The target is the hydrogenase maturation factor HypA from Marinobacterium: MHELSLCQALLQLLRRQAAEQRFNRIKQVWLEIGALAAVDPDAMSFAFMAASQGTLADGAVLHLLYCPGRGRCRLCHAEVEMTQWYQSCPRCGAFQLQALSGEGVTIRELEVE

The starting design is a 74-residue minibinder: NRYRFSIEIFMDEKGEPMARLILSDGDDPNRILPFLDIPVEDIEKGVSIDSIDLSQFSEEEIEEIKEAFKEFLQ

Predicted starting complex, target first:
């Protein structure tokens, strides 16, 4: 499941951050989901609960926030908002957008202990 | 602290988990700045600020960016 793989990768990052910032438990996590990520929120919540069992994030409350993608047109170099993968450049009309962000999930904030 | 780092986790075309290290400008949230993509498995090996092209920034800005990177990692 795509969502489970994302959650496992997120937990790998969280373990590293806990070691460096010296906290032992995560109580709440705010995740930002990009518009291009094609992530189902219910599947993400379930996958996070499953992946977090027995980890420092066991029982943590997950909050999902949504954000648009960002892209740059390869033809006119405009920096634009992207809401879907197949999208024309709003400046020049070409189908030449390169996604720069919003194709995944970002940890926005943590509540730790 | 004008400059801030974040990590976006995404799946590449081959289905491998990737981390995008994103530099943000707090004075212009829409500004898209240099970023670095690495496999998630390589994050534990450490990430060096030297892997990011900072040549467009002034020396003063680079000092701020390096401080933000230090906070982000440690």

The site combines a helix of the target, including Leu6, Ala9, Leu10, Leu13 and Arg16, with a strand-and-loop stretch from Leu100 to Val105. The binder meets it with its strands and first helix. All structures and binding outcomes here come from computational prediction, with nothing measured. Each candidate is compared with the reference, the best design up to that point.

What happens when the binder's glutamate 8 is changed to isoleucine? The candidate underperforms the starting design in silico. In the first strand, Glu8 lies against the target's Ser101, Gly102 and Gly104 and hydrogen-bonds to the Gly102 backbone. Ile8 touches only Gly104, and a new contact between binder Pro17 and target Ala9 does not compensate. The exposed backbone of this loop probably suits a long polar side chain better.

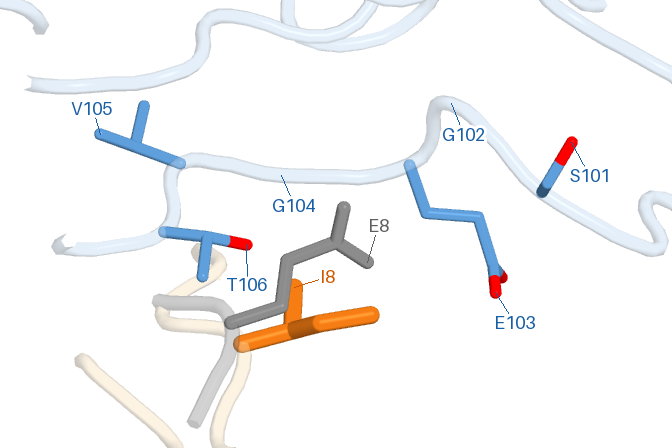
Glutamate 8 to isoleucine beside target Ser101 to Thr106, with the old side chain gray, the new one orange and the target's residues blue. Dashes in these pictures mark polar contacts in a single prediction; only those that persist from model to model count as bonds in the text.

How does the design fare with methionine 11 to glutamate and serine 51 to glutamate? It scores above the reference, and both edits are carried forward. Met11, in the first strand, rests on the target's Ser5 and Leu6, whereas Glu11 hydrogen-bonds to His2 and Ser5, polar partners suited to a carboxylate. Loop position 51 has no lasting target contact before or after. Glu11 is the more visible change, but the credit belongs to the pair.

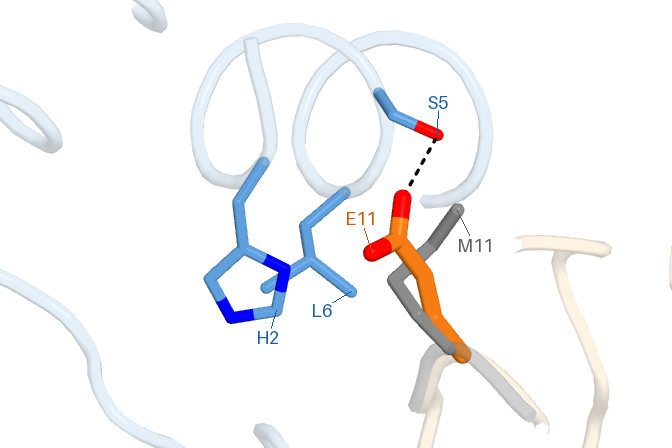
Methionine 11 to glutamate near target His2, Ser5 and Leu6.

What follows from glutamate 8 to valine together with phenylalanine 10 to proline? The candidate falls far below the reference and cannot be placed reliably on the target. In the reference, Glu8 bonds to the target's Gly102 backbone and Phe10 lies against Glu103. Valine has no polar tip, and proline lacks a backbone NH and tends to distort strands, so either could be responsible.

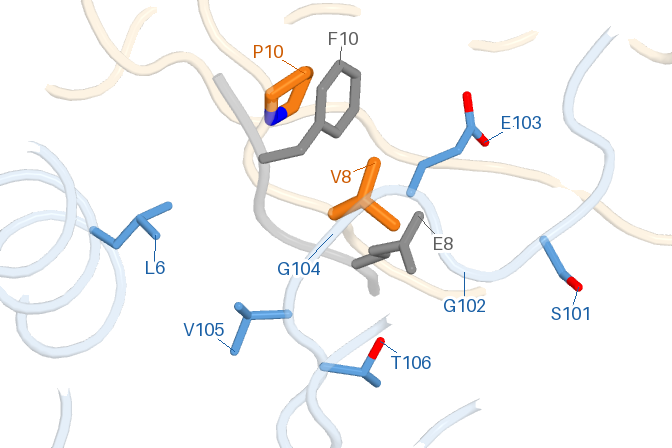
Glutamate 8 to valine and phenylalanine 10 to proline, with target Leu6 and Ser101 to Thr106.

Where do isoleucine 9 to leucine and valine 40 to threonine leave the design? It scores about level with the reference, which stays. Leu9 keeps the first strand's backbone pairing with target Val105 and adds Ala9 and Leu13 to its contact with Leu10. In the binder's first helix, Thr40 still touches target Ala9 but trades packing against Gln12 for a hydrogen bond involving the backbone. Binder Glu8 also picks up Ser101 and the Glu103 backbone, yet the extra contacts bring no net gain.

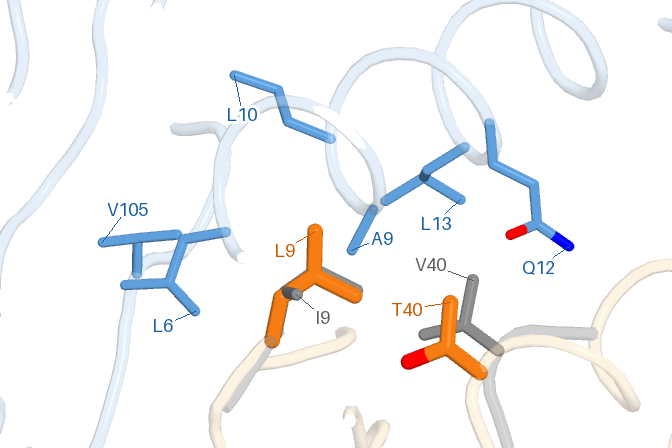
Isoleucine 9 to leucine and valine 40 to threonine, with target Ala9, Leu10, Gln12, Leu13 and Val105.

What does arginine 31 to histidine do? This candidate outperforms the reference in silico and replaces it. Arg31, in the third strand, has no stable partner on the target, while His31 sits against Glu79 and hydrogen-bonds to it. Binder Ile32 also gains target Arg70, and Glu8 gains Ser101. The shorter, less flexible histidine may hold a hydrogen-bond donor where Glu79 can use it.

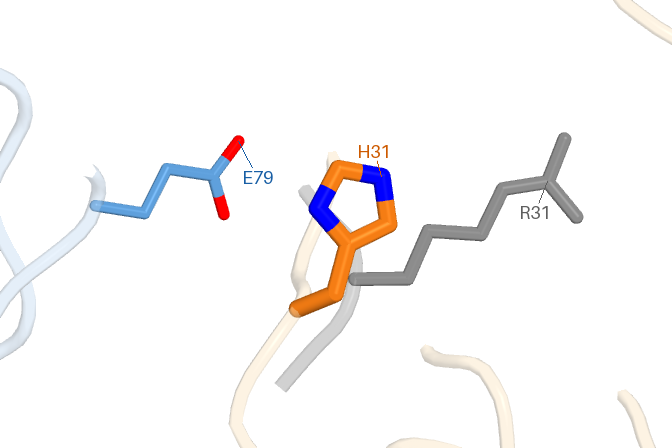
Arginine 31 to histidine beside target Glu79.

How does asparagine 30 to histidine compare? It scores below the reference and is dropped. Asn30, in a binder loop, lies against the target's Arg70 and makes a hydrogen bond to it involving the backbone. His30 keeps the bond but not the packing. A bulkier ring may fit this loop poorly, though the contacts alone do not settle the cause.

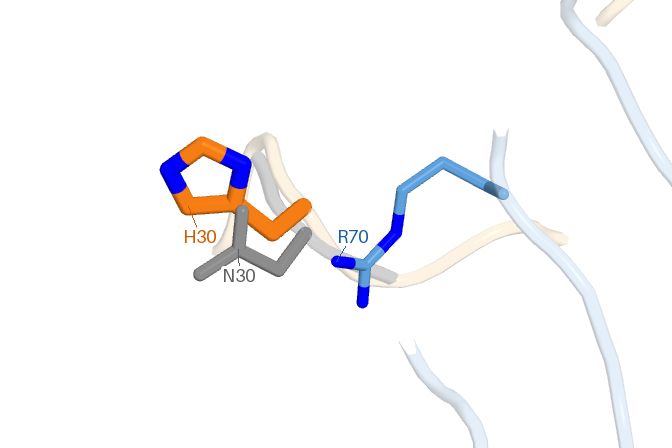
Asparagine 30 to histidine beside target Arg70.

What is the effect of isoleucine 9 to leucine on its own? The candidate roughly ties with the reference and is not kept. Both side chains nestle against the target's Leu10 and Leu13, and the backbone pairing with Val105 holds. Leucine also reaches Ala9, but this hydrophobic patch appears to accept the two isomers equally.

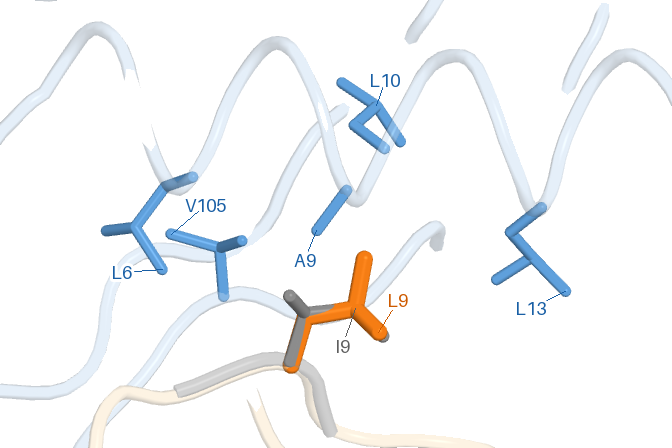
Isoleucine 9 to leucine among target Leu6, Ala9, Leu10, Leu13 and Val105.

What comes of phenylalanine 10 to leucine? The edit underperforms in silico, so Phe10 remains. Leucine still touches the target's Glu103, but the neighbors rearrange. Binder Glu8 loses Ser101 and gains bonds to the Glu103 and Gly104 backbone, Glu11 loses its bond to Ser5, and Pro17 meets Ser5. The broad aromatic ring may help seat the first strand against the loop.

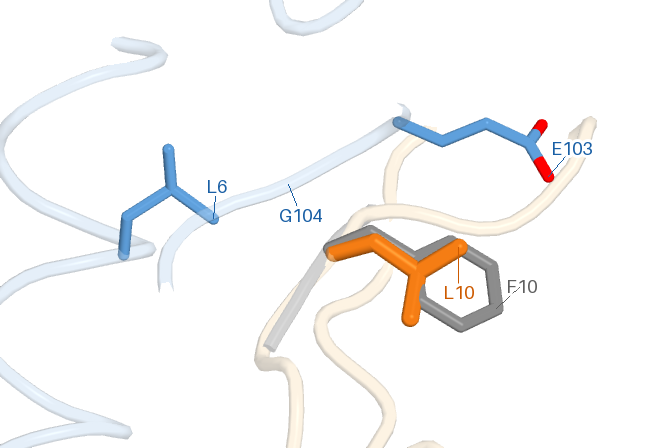
Phenylalanine 10 to leucine near target Leu6, Glu103 and Gly104.

How does the candidate with proline 34 to phenylalanine perform? It scores far below the reference and is discarded. Pro34, in the third strand, rests on the target's Leu100, whereas Phe34 finds no lasting contact. The binder shifts on the target, and Asn30 loses its bond to Arg70. The compact, rigid proline probably provides a fit that a large aromatic group cannot, although both are nonpolar.

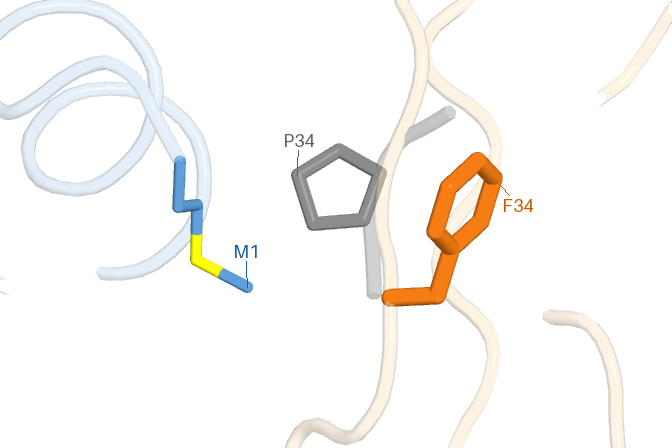
Proline 34 to phenylalanine near target Met1, with the old binder laid onto the new pose.

What results from glutamate 11 to lysine combined with arginine 20 to phenylalanine? The candidate underperforms by a wide margin in silico, and its position on the target is uncertain. In the reference, Glu11 bonds to the target's His2 and Ser5, while Arg20, in the second strand, forms a salt bridge with Glu103. One edit reverses a charge and the other removes one, and this candidate cannot separate their effects.

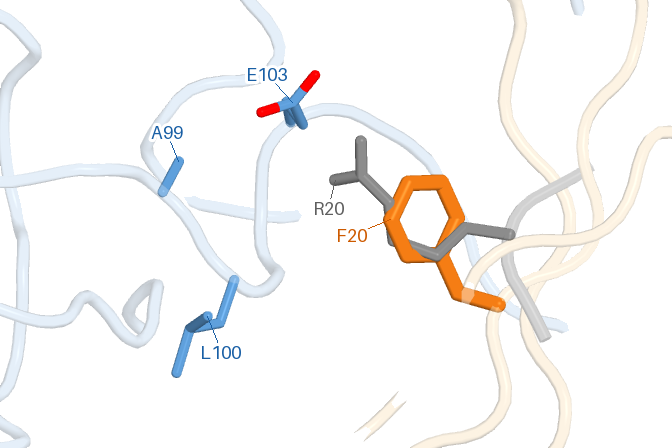
Arginine 20 to phenylalanine near target Ala99, Leu100 and Glu103, with the variant laid onto the earlier design's pose.

What about asparagine 30 to glycine? It scores about the same as the reference, which keeps Asn30. Gly30 retains the hydrogen bond to the target's Arg70 and gives up the packing. Elsewhere, binder Arg20 meets target Leu100, and Gln74 bonds to target Gln21. Since glycine loses the same packing as histidine at no evident cost, histidine's penalty more likely reflects its bulk or backbone preferences.

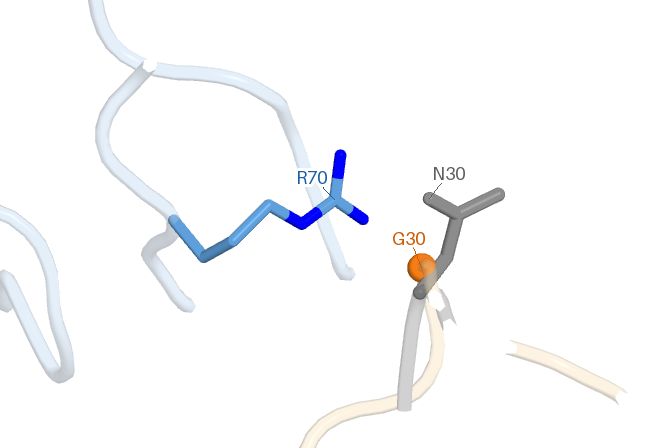
Asparagine 30 to glycine beside target Arg70.

How does glutamate 11 to arginine turn out? The candidate lands far below the reference and is set aside. Arg11 touches the target's His2 and hydrogen-bonds to His2 and Ser5, just as Glu11 does, so the contacts do not explain the drop. Charge is a plausible cause, since the amino end of a helix, where these residues lie, generally favors negative groups. That would also fit the candidate carrying Lys11.

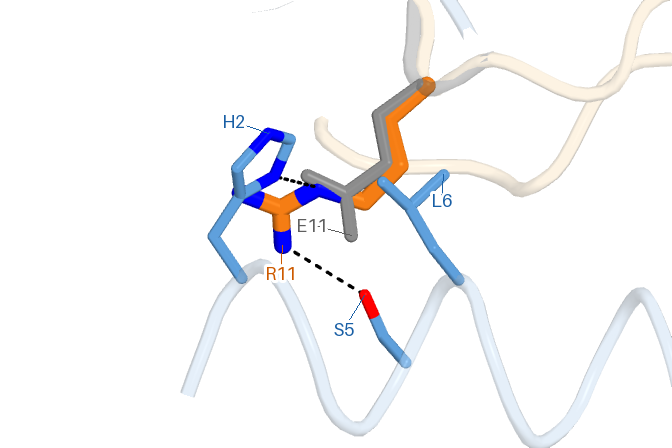
Glutamate 11 to arginine near target His2, Ser5 and Leu6.

What does the design make of arginine 20 to isoleucine? It underperforms heavily in silico, with no dependable placement on the target. A short, uncharged side chain cannot reproduce Arg20's salt bridge to the target's Glu103. Together with the candidate carrying Phe20, this suggests that the charge pair helps anchor the binder, and Arg20 stays.

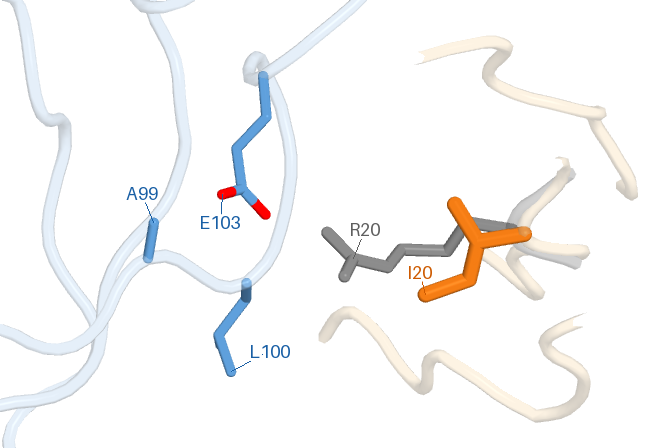
Arginine 20 to isoleucine near target Ala99, Leu100 and Glu103.

Where does glutamate 8 to asparagine rank? It scores far below the reference and is not retained. Asn8 still touches the target's Gly104 but leaves Ser101 and Gly102, bonding instead to Thr106 and the Val105 backbone. Binder Phe10 loses Glu103, and Asn30 and His31 lose their bonds to Arg70 and Glu79. Polarity alone seems insufficient, as asparagine, like isoleucine and valine, lacks glutamate's reach and charge.

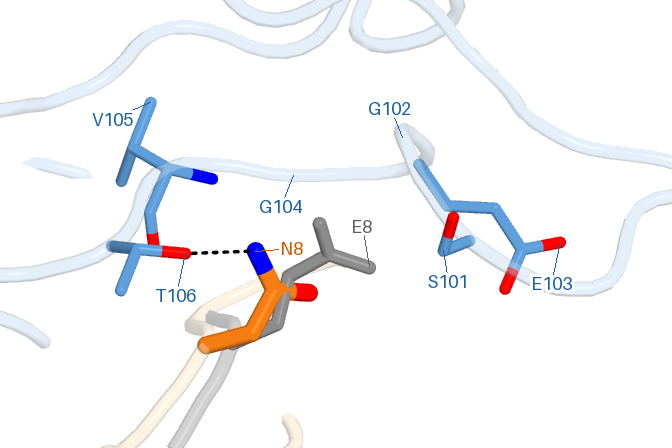
Glutamate 8 to asparagine beside target Ser101 to Thr106.

What is the outcome of isoleucine 7 to glutamate? The reference outperforms this candidate in silico and remains in place. Ile7, in the first strand, leans on the target's Leu13. Glu7 keeps that contact and adds a salt bridge to Arg16. The cost of placing a charge against a hydrophobic surface, or of losing a good strand-forming residue, may outweigh the new pairing.

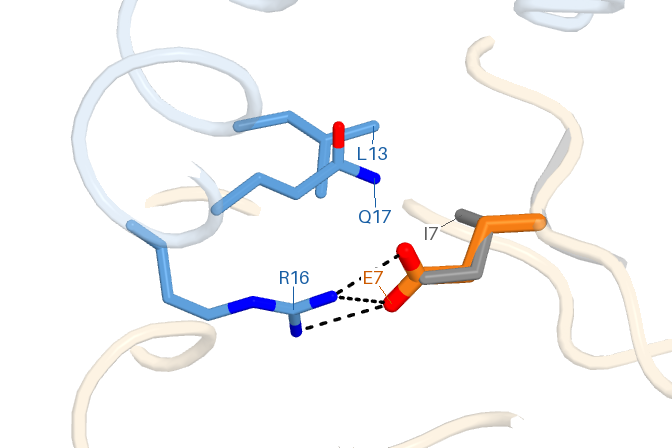
Isoleucine 7 to glutamate near target Leu13, Arg16 and Gln17.

How does isoleucine 9 to valine fare? It scores above the reference and is carried forward. Val9 keeps the contacts with the target's Leu10 and Leu13 and the backbone pairing with Val105, while binder Ile32 gains Ser101. The contacts at position 9 do not explain the improvement. Valine, smaller than isoleucine or leucine and well suited to strands, may let the binder settle more comfortably.

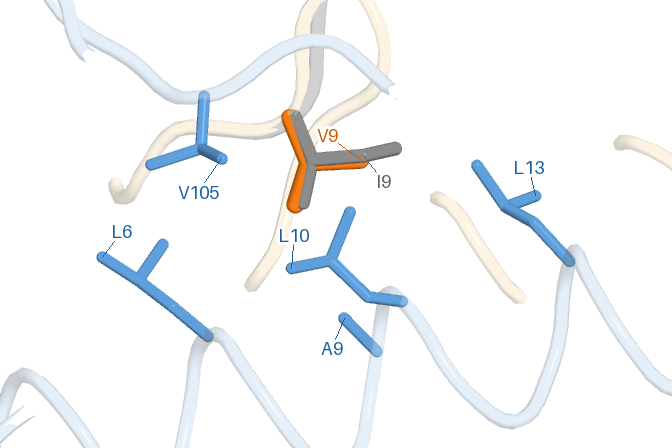
Isoleucine 9 to valine among target Leu6, Ala9, Leu10, Leu13 and Val105.

The best design overall carries isoleucine 9 to valine, methionine 11 to glutamate, arginine 31 to histidine and serine 51 to glutamate. It scores far above the starting design, and its interface is predicted with confidence: NRYRFSIEVFEDEKGEPMARLILSDGDDPNHILPFLDIPVEDIEKGVSIDEIDLSQFSEEEIEEIKEAFKEFLQ

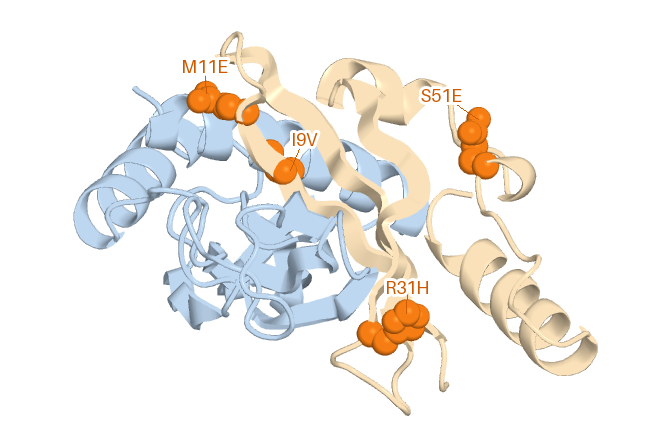
The final complex, with the target pale blue, the binder pale orange and the side chains that differ from the start as orange spheres.

The predictions favor a binder whose first strand pairs with the target's Val105 and turns hydrophobic side chains toward Leu10 and Leu13. Valine does best at binder position 9 and isoleucine is preferred to glutamate at 7, while Val40 and Ile43 cover more of the same target helix. Along the target's Ser101 to Gly104, the preference is for glutamate at 8, phenylalanine at 10 and arginine at 20 to pair with Glu103. Glutamate at 11 suits the target's His2 and Ser5, histidine at 31 suits Glu79, and proline at 34 suits Leu100, with Ile32 packing alongside. Position 30, beside target Arg70, accepts asparagine or glycine.

The changes to avoid, by the same predictions, are a shorter or nonpolar side chain at 8, a positive charge at 11, a hydrophobic replacement for Arg20 and bulky rings at 30 or 34. An added hydrogen bond or salt bridge does not by itself improve predicted binding, especially when it comes at the expense of hydrophobic character or of contacts elsewhere in the interface.